# Reading a minibinder's interface with a phage Dps protein

The starting design is a 65-residue minibinder that rests its first and third helices against the target, a Dps DNA-binding ferritin-like protein from an uncultured Caudovirales phage.

Target sequence: MVTFTASIEQKADPVMDYVICLLNSVTTAHILHLSSRSYSQHKALEAFYTEIGDHVDDFVEAFQGKYGLLTKYPATADLFAEQDPIAYLEYLKTEVTTLRRADGFPQDSELQNITDEIMQLIDSTLYKLKFLA

Starting binder: QNDENLTDAEAKRLKFDAYRASARGEDPATVRRMVRRAIRAFERLRNPAFEGHIRRLRYLLRALQ

Predicted starting complex, target first:
């Protein structure tokens, strides 16, 4: 009973979760940047939210080119009220590593490569936040 | 409903803590227990708006097998 539309919607559940958590990270990291009392963390968070959106766009546009449009974006953001940027990025890291392997998440190499770039950005940002004064 | 002290914020905190523990490479058995506790907390709230939280926690639980 699977149609083309139903197949796209089934693949979209973990993909939508992934895209939404990454889009929310733009705003969350921006807020953490503005509320930071550490200049080095302020700059690291700025680099993060400036770059992550481009990776999300790359992923979504490539995904939609292969599988069709994502739909049913939520009308509101469920932003996480975390005050510690290291804690937030640790949380986000688990979201990405979990969702990229979830049933229904695409395993196409070019989409997984974009996710590798997102992981590299998260990890390099965690390095800057943890070790640079 | 069933736990007067349980709130939306407490369930979200349990999820957050489990996710951080996973990112830090804490023992998988410990992380699985934290994930299951978070799932139970959301299920007790009986709020359909939180099905996305439960779904993502279940993805993590499967990844920890």
């Amino acid at each position: 009973m699977v149609t083309f539309t139903a197949s796209i919607e089934q693949k979209a559940d973990p993909v939508m979760d992934y895209v939404i958590c990454l889009l929310n990270s733009v705003t969350t990291a921006h807020i953490l940047h503005l509320s930071s009392r550490s200049y080095s963390q302020h700059k690291a968070l700025e680099a993060f939210y400036t770059e992550i959106g481009d990776h999300v766009d790359d992923f979504v546009e490539a995904f939609q080119g292969k599988y069709g449009l994502l739909t049913k974006y939520p009308a509101t953001a469920d932003l996480f009220a975390e005050q510690d940027p290291i804690a937030y990025l640790e949380y986000l890291k688990t979201e990405v590593t979990t969702l990229r392997r979830a049933d229904g998440f695409p395993q196409d190499s070019e989409l997984q490569n974009i996710t590798d770039e997102i992981m590299q950005l998260i990890d390099s940002t965690l390095y800057k936040l943890k070790f640079l004064a | 409903q069933n736990d007067e002290n349980l709130t939306d914020a407490e369930a979200k905190r349990l999820k957050f803590d489990a996710y951080r523990a996973s990112a830090r490479g804490e023992d998988p058995a410990t992380v699985r227990r934290m994930v299951r506790r978070a799932i139970r907390a959301f299920e007790r709230l009986r709020n359909p708006a939180f099905e996305g939280h439960i779904r993502r926690l279940r993805y993590l639980l499967r990844a920890l097998q």

On binder helix 1, F16 lies among target F80, E82, A87, Y88 and Y91, while Y19 packs along target Y91, T94 and E95. On helix 3, Y59 covers target P14, L99 and A102. Around them, binder lysines and arginines pair with the target's acidic side chains.

All structures and effects here come from a structural model, so they are plausible but untested. Every swap is in the binder, and each candidate is made from, and compared with, the best design so far.

## 1. L60→I

What happens when this helix 3 leucine becomes its isomer?

Prediction: The swap is expected to be very harmful. L60 packs against target T94, and isoleucine reaches both T94 and T98, so the contacts do not explain the setback. Isoleucine branches closer to the backbone and may fit this helix poorly.

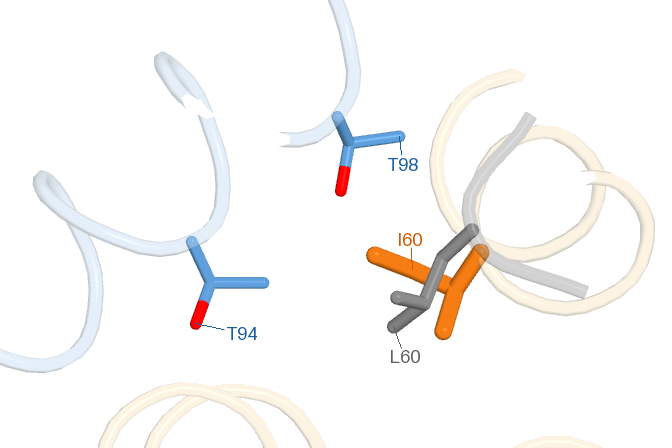
L60→I beside target T94 and T98, with the old side chain gray, the new one orange and target residues blue. Only one of the repeated predictions is pictured each time, with dashes for its possible hydrogen bonds; only those that persist from model to model count as bonds in the text.

## 2. R24→Y

How does an aromatic ring fare at this helix 1 position?

Prediction: Tyrosine is predicted to do great harm. It still lies against target E90, but lacks the positive charge for arginine's salt bridge, a likely cause. Farther away, binder R56 loses target L99 and binder R62 loses target D103.

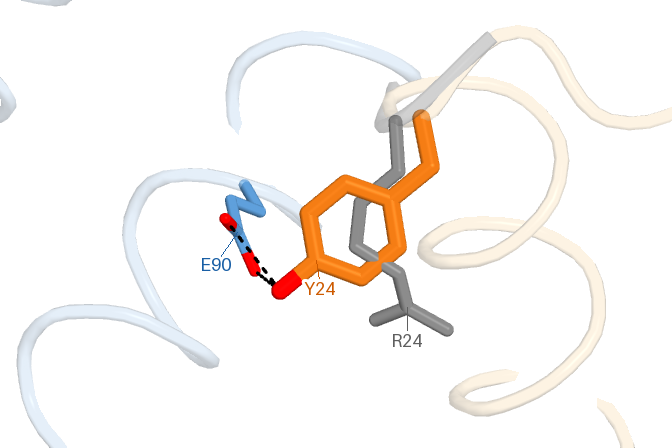
R24→Y with target E90.

## 3. K12→L and S22→A

What follows from making two helix 1 positions less polar?

Prediction: The pair is predicted to be harmful. Leucine trades K12's salt bridge with target D78 for packing on target F80. Position 22 only grazes target T94 either way. The change at 12 is more visible, but neither swap is tested alone.

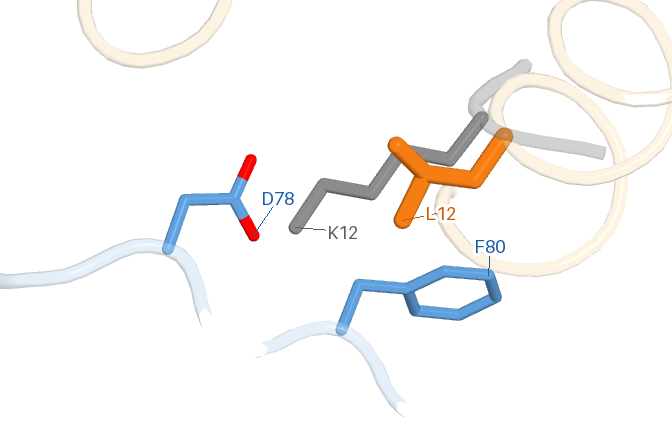
K12→L with target D78 and F80.

## 4. R55→K and R62→N

What is the effect of replacing two arginines on helix 3?

Prediction: A harmful result is expected. Lysine stays positive, yet drops the salt bridge to target D17 and rests against target A12. Asparagine gives up the bridge to target D103. Binder A23 picks up target K93, apparently too little to compensate.

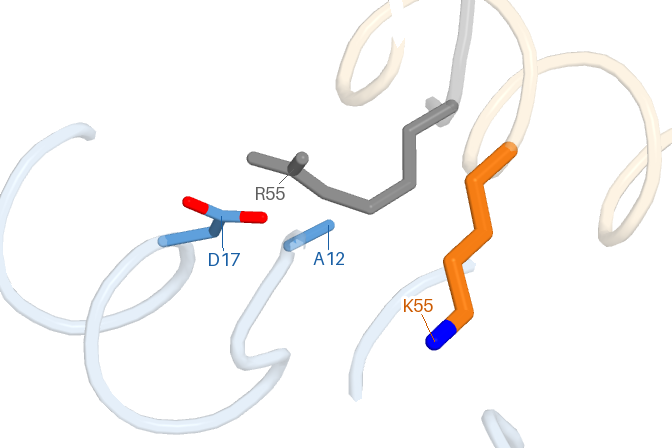
R55→K with target A12 and D17.

## 5. R62→L

And if R62 alone changes, this time to leucine?

Prediction: This swap is predicted to be harmless, though no improvement, so R62 stays. The bridge to target D103 disappears, as does binder K12's bridge to target D78, while binder A23 gains target K93. The D103 pairing seems dispensable, which casts suspicion on R55→K in candidate 4 without proving it responsible.

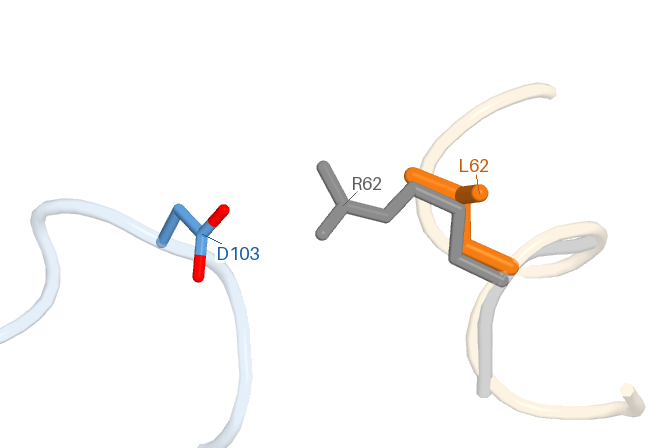
R62→L with target D103.

## 6. G52→S

What does adding a small side chain on helix 3 do?

Prediction: Serine is predicted to be helpful, and this becomes the best design so far. Glycine has no lasting contact, whereas serine hydrogen-bonds to target D17. Binder R56 gives up its D17 salt bridge and packs against target E95. The new bond may contribute, as may a helix stiffened by losing glycine.

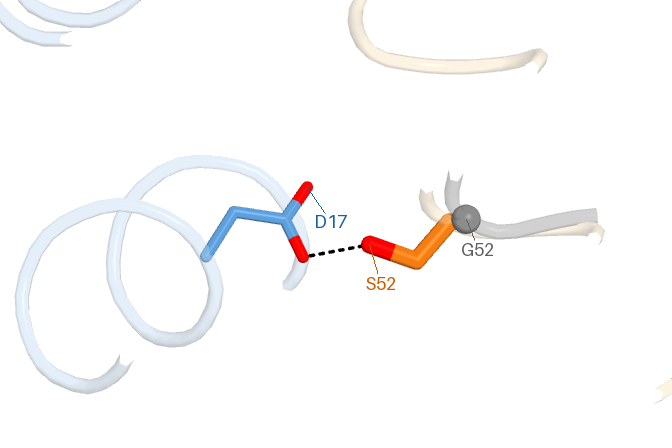
G52→S with target D17.

## 7. Y19→H and A23→H

How do two histidines, a turn apart on helix 1, perform?

Prediction: Together they are expected to be helpful, and both carry forward. H19 keeps tyrosine's packing on target Y91, T94 and E95 and the backbone hydrogen bond with T94, and adds a hydrogen bond to E95. H23 keeps target E90 but loses alanine's contacts with K93 and T94.

Binder R56 also gains a hydrogen bond to target Y91. A polar ring plausibly suits the acidic E95, though the credit belongs to the pair.

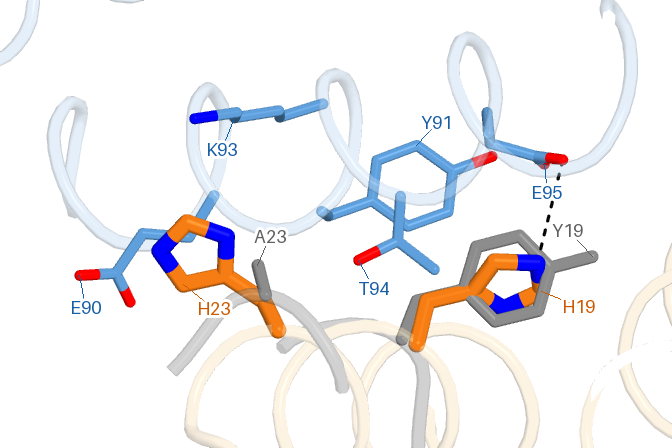
Y19→H and A23→H with target E90, Y91, K93, T94 and E95.

## 8. R56→K

What comes of exchanging one positive residue for another on helix 3?

Prediction: The model predicts a very harmful effect. Lysine keeps the packing on target D17, E95 and L99 and the E95 salt bridge. However, the hydrogen bond to target Y91 goes, along with binder S52's bond to D17. Arginine's broad tip may serve several partners better than a single amino group.

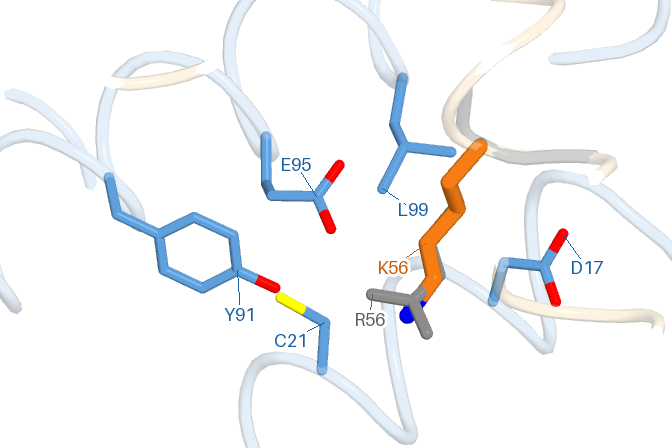
R56→K with target D17, Y91, E95 and L99.

## 9. R56→H

How does histidine do in the same place?

Prediction: It is predicted to be harmful, though less so than lysine. The shorter side chain keeps target D17 and E95 but loses L99 and Y91, and a hydrogen bond replaces the E95 salt bridge. Binder S52 again releases D17. The contacts leave unexplained why lysine fares worse.

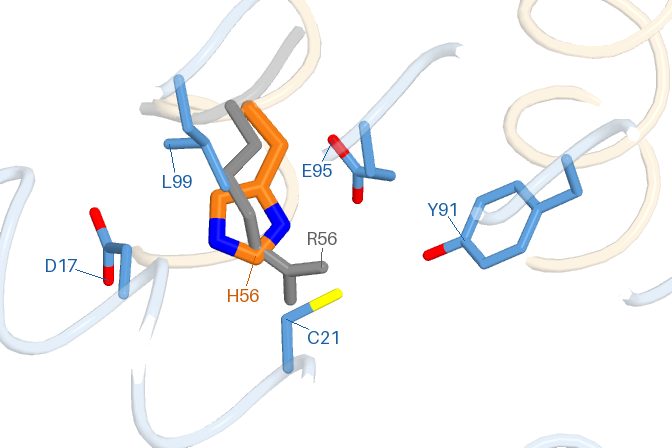
R56→H with target D17, Y91, E95 and L99.

## 10. R13→Q and R20→V

What happens when helix 1 gives up two positive charges?

Prediction: This candidate is predicted to be helpful and becomes the best design so far. Q13 hydrogen-bonds to target Q83, replacing arginine's F80 packing and E82 salt bridge. V20 drops the bridge to target E90, keeps A87 and adds Y91, a nonpolar patch that may suit valine.

Nearby, binder F16 trades target E82 for Q83, and binder R24 regains packing on E90. Binder R56 loses its bond to Y91. Neither swap can claim the gain alone.

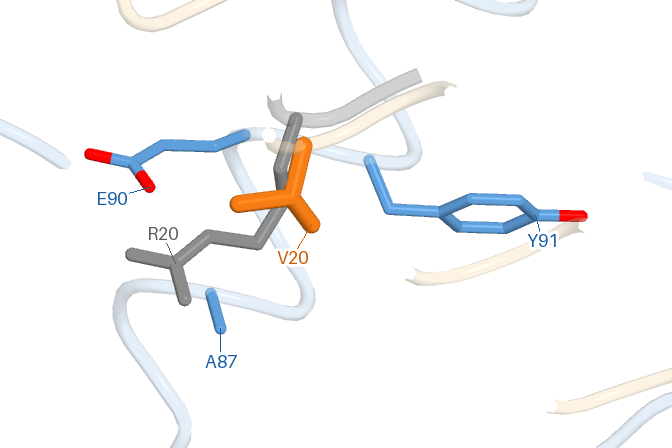
R20→V with target A87, E90 and Y91.

## 11. F16→K and R24→M

What if a positive charge moves from position 24 to 16 on helix 1?

Prediction: The move is expected to be very harmful. K16 forms a salt bridge with target E82 and keeps F80 and Y91, but loses Q83, A87 and Y88. M24 only brushes target E90, without arginine's bridge. Either loss could be responsible.

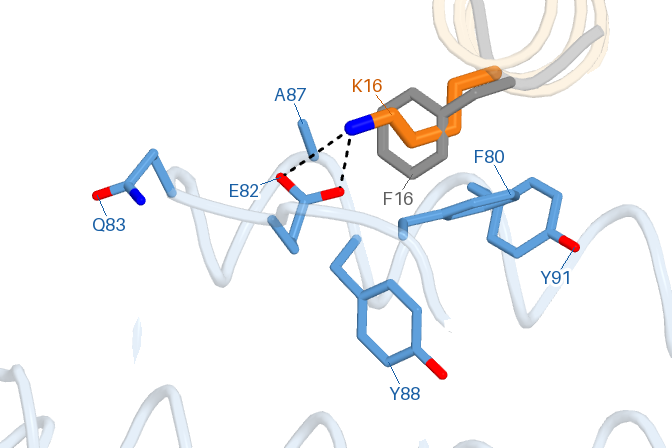
F16→K with target F80, E82, Q83, A87, Y88 and Y91.

## 12. F16→Y and R24→I

How do tyrosine and isoleucine fare at those positions?

Prediction: Great harm is predicted. Tyrosine adds just a hydroxyl, yet of phenylalanine's partners it retains only target F80 and Y91, suggesting a snug site. I24 scarcely reaches target E90, so the blame cannot be divided.

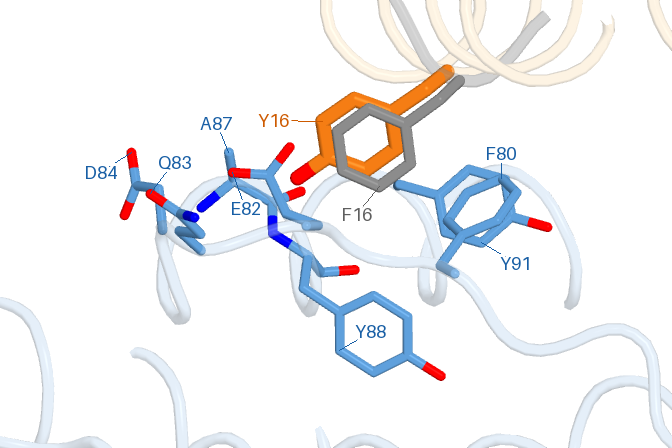
F16→Y with target F80, Q83, A87, Y88 and Y91.

## 13. F16→L and R55→A

What results from a smaller side chain on each of the contacting helices?

Prediction: This combination is predicted to be very harmful. Leucine keeps target F80, Q83 and Y91 but misses A87 and Y88. Alanine cannot form R55's salt bridge to target D17 and merely skims target A12. Both changes may contribute.

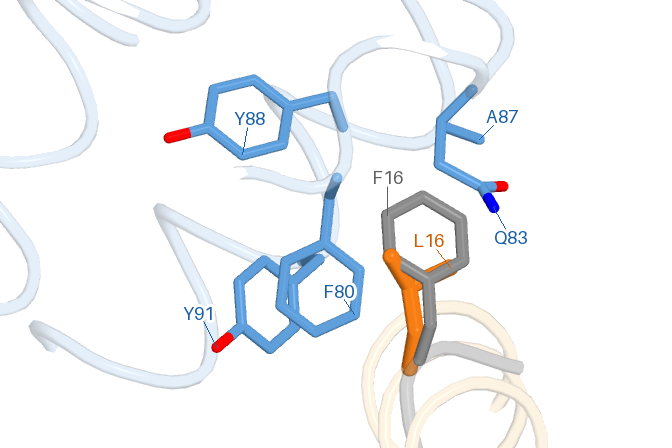
F16→L with target F80, Q83, A87, Y88 and Y91.

## 14. V20→A

What does trimming this helix 1 valine do?

Prediction: Expect it to be harmful. Alanine still touches target Y91 but no longer A87, although binder H23 and L60 both gain contact with target T94. Valine's extra methyl groups probably fill useful space.

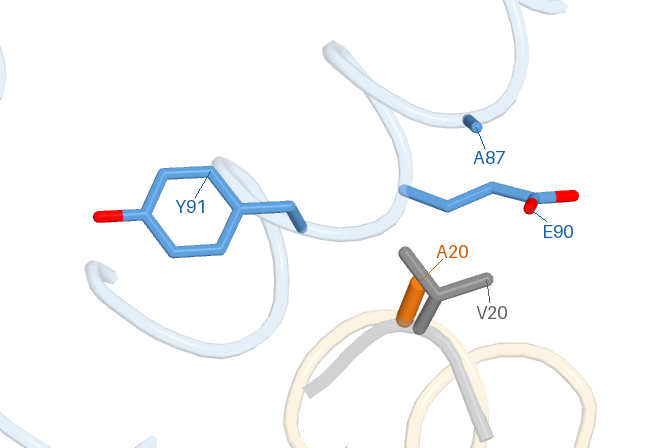
V20→A with target A87, E90 and Y91.

## 15. F16→L and R24→Q

How does leucine at 16 fare alongside glutamine at 24?

Prediction: The pair is predicted to be harmful, though less severely than candidate 13. L16 again misses target A87 and Y88. Q24 replaces the salt bridge to target E90 with a hydrogen bond. Keeping that polar link, and binder R55, may limit the damage.

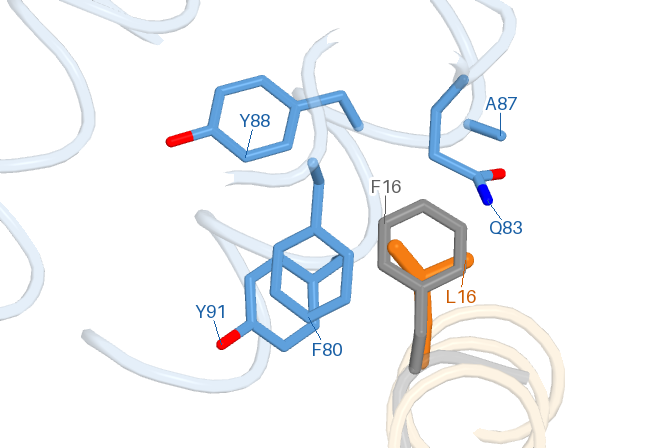
F16→L with target F80, Q83, A87, Y88 and Y91.

## 16. R56→H

What does this swap do now that the binder carries Q13 and V20?

Prediction: Here it is predicted to be harmless, without a gain, so R56 stays. Arginine now bridges target D78 and E95. Histidine loses both bridges and the L99 packing, but touches D17 and hydrogen-bonds to E95. Binder S52 releases D17, so that bond seems inessential. The contacts do not clearly explain the difference from candidate 9, but a swap's effect can depend on the rest of the design.

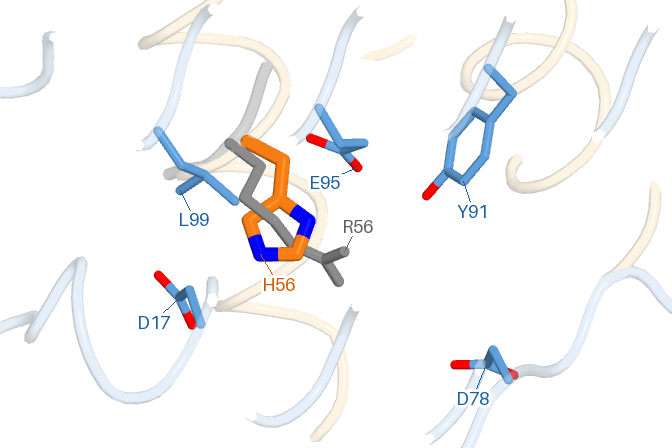
R56→H with target D17, D78, E95 and L99.

## 17. L60→A

What follows from shortening this helix 3 leucine?

Prediction: Alanine is expected to be very harmful. L60 by now packs on target T98, whereas alanine holds no contact, and the binder shifts position. Binder Q13 moves from target Q83 to F80 and A81, while binder K12 loses F80 and K15 loses its bond to Y91. Given the isoleucine result, leucine's particular shape may help seat the binder.

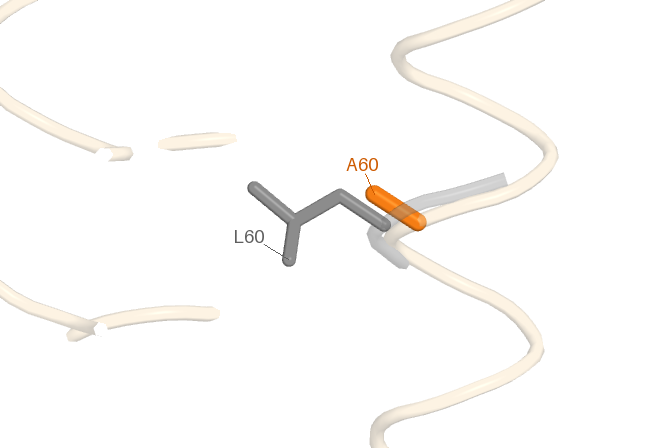
L60→A, with the old binder overlaid on the new pose.

## The resulting design

The best design overall is candidate 10, carrying R13→Q, Y19→H, R20→V, A23→H and G52→S. It is predicted to be far better than the start, with a confidently modelled interface.

Final binder: QNDENLTDAEAKQLKFDAHVASHRGEDPATVRRMVRRAIRAFERLRNPAFESHIRRLRYLLRALQ

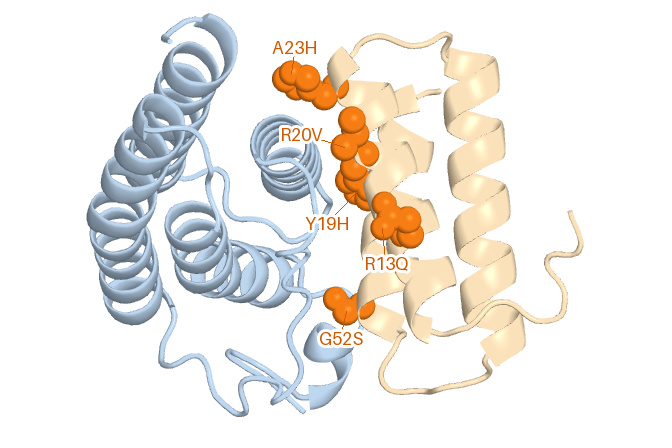
The whole final complex, with the target pale blue, the binder pale orange and side chains that differ from the start as orange spheres.

## What this target wants

On helix 1, the predictions favor nonpolar packing around target Y91 and A87: phenylalanine at binder position 16 and valine over alanine at 20. Every candidate replacing F16 fares worse, though each includes another swap. Beside this patch, they favor R24 for target E90, the histidine pair at 19 and 23, and Q13, introduced with V20. Binder K15 also bridges target E95, but is never varied.

On helix 3, they favor leucine at 60 and serine at 52, with R55 facing target D17 and R56 facing E95. Histidine at 56 is tolerated in only one setting. Binder H53 and Y59 add contacts whose importance is untested.

The predictions argue against shrinking or branching position 60 nearer the backbone, putting tyrosine at 24, or treating lysine as equivalent to arginine. Nor does every salt bridge need saving: those from binder positions 13, 20 and 62 can go in some candidates without a predicted net cost.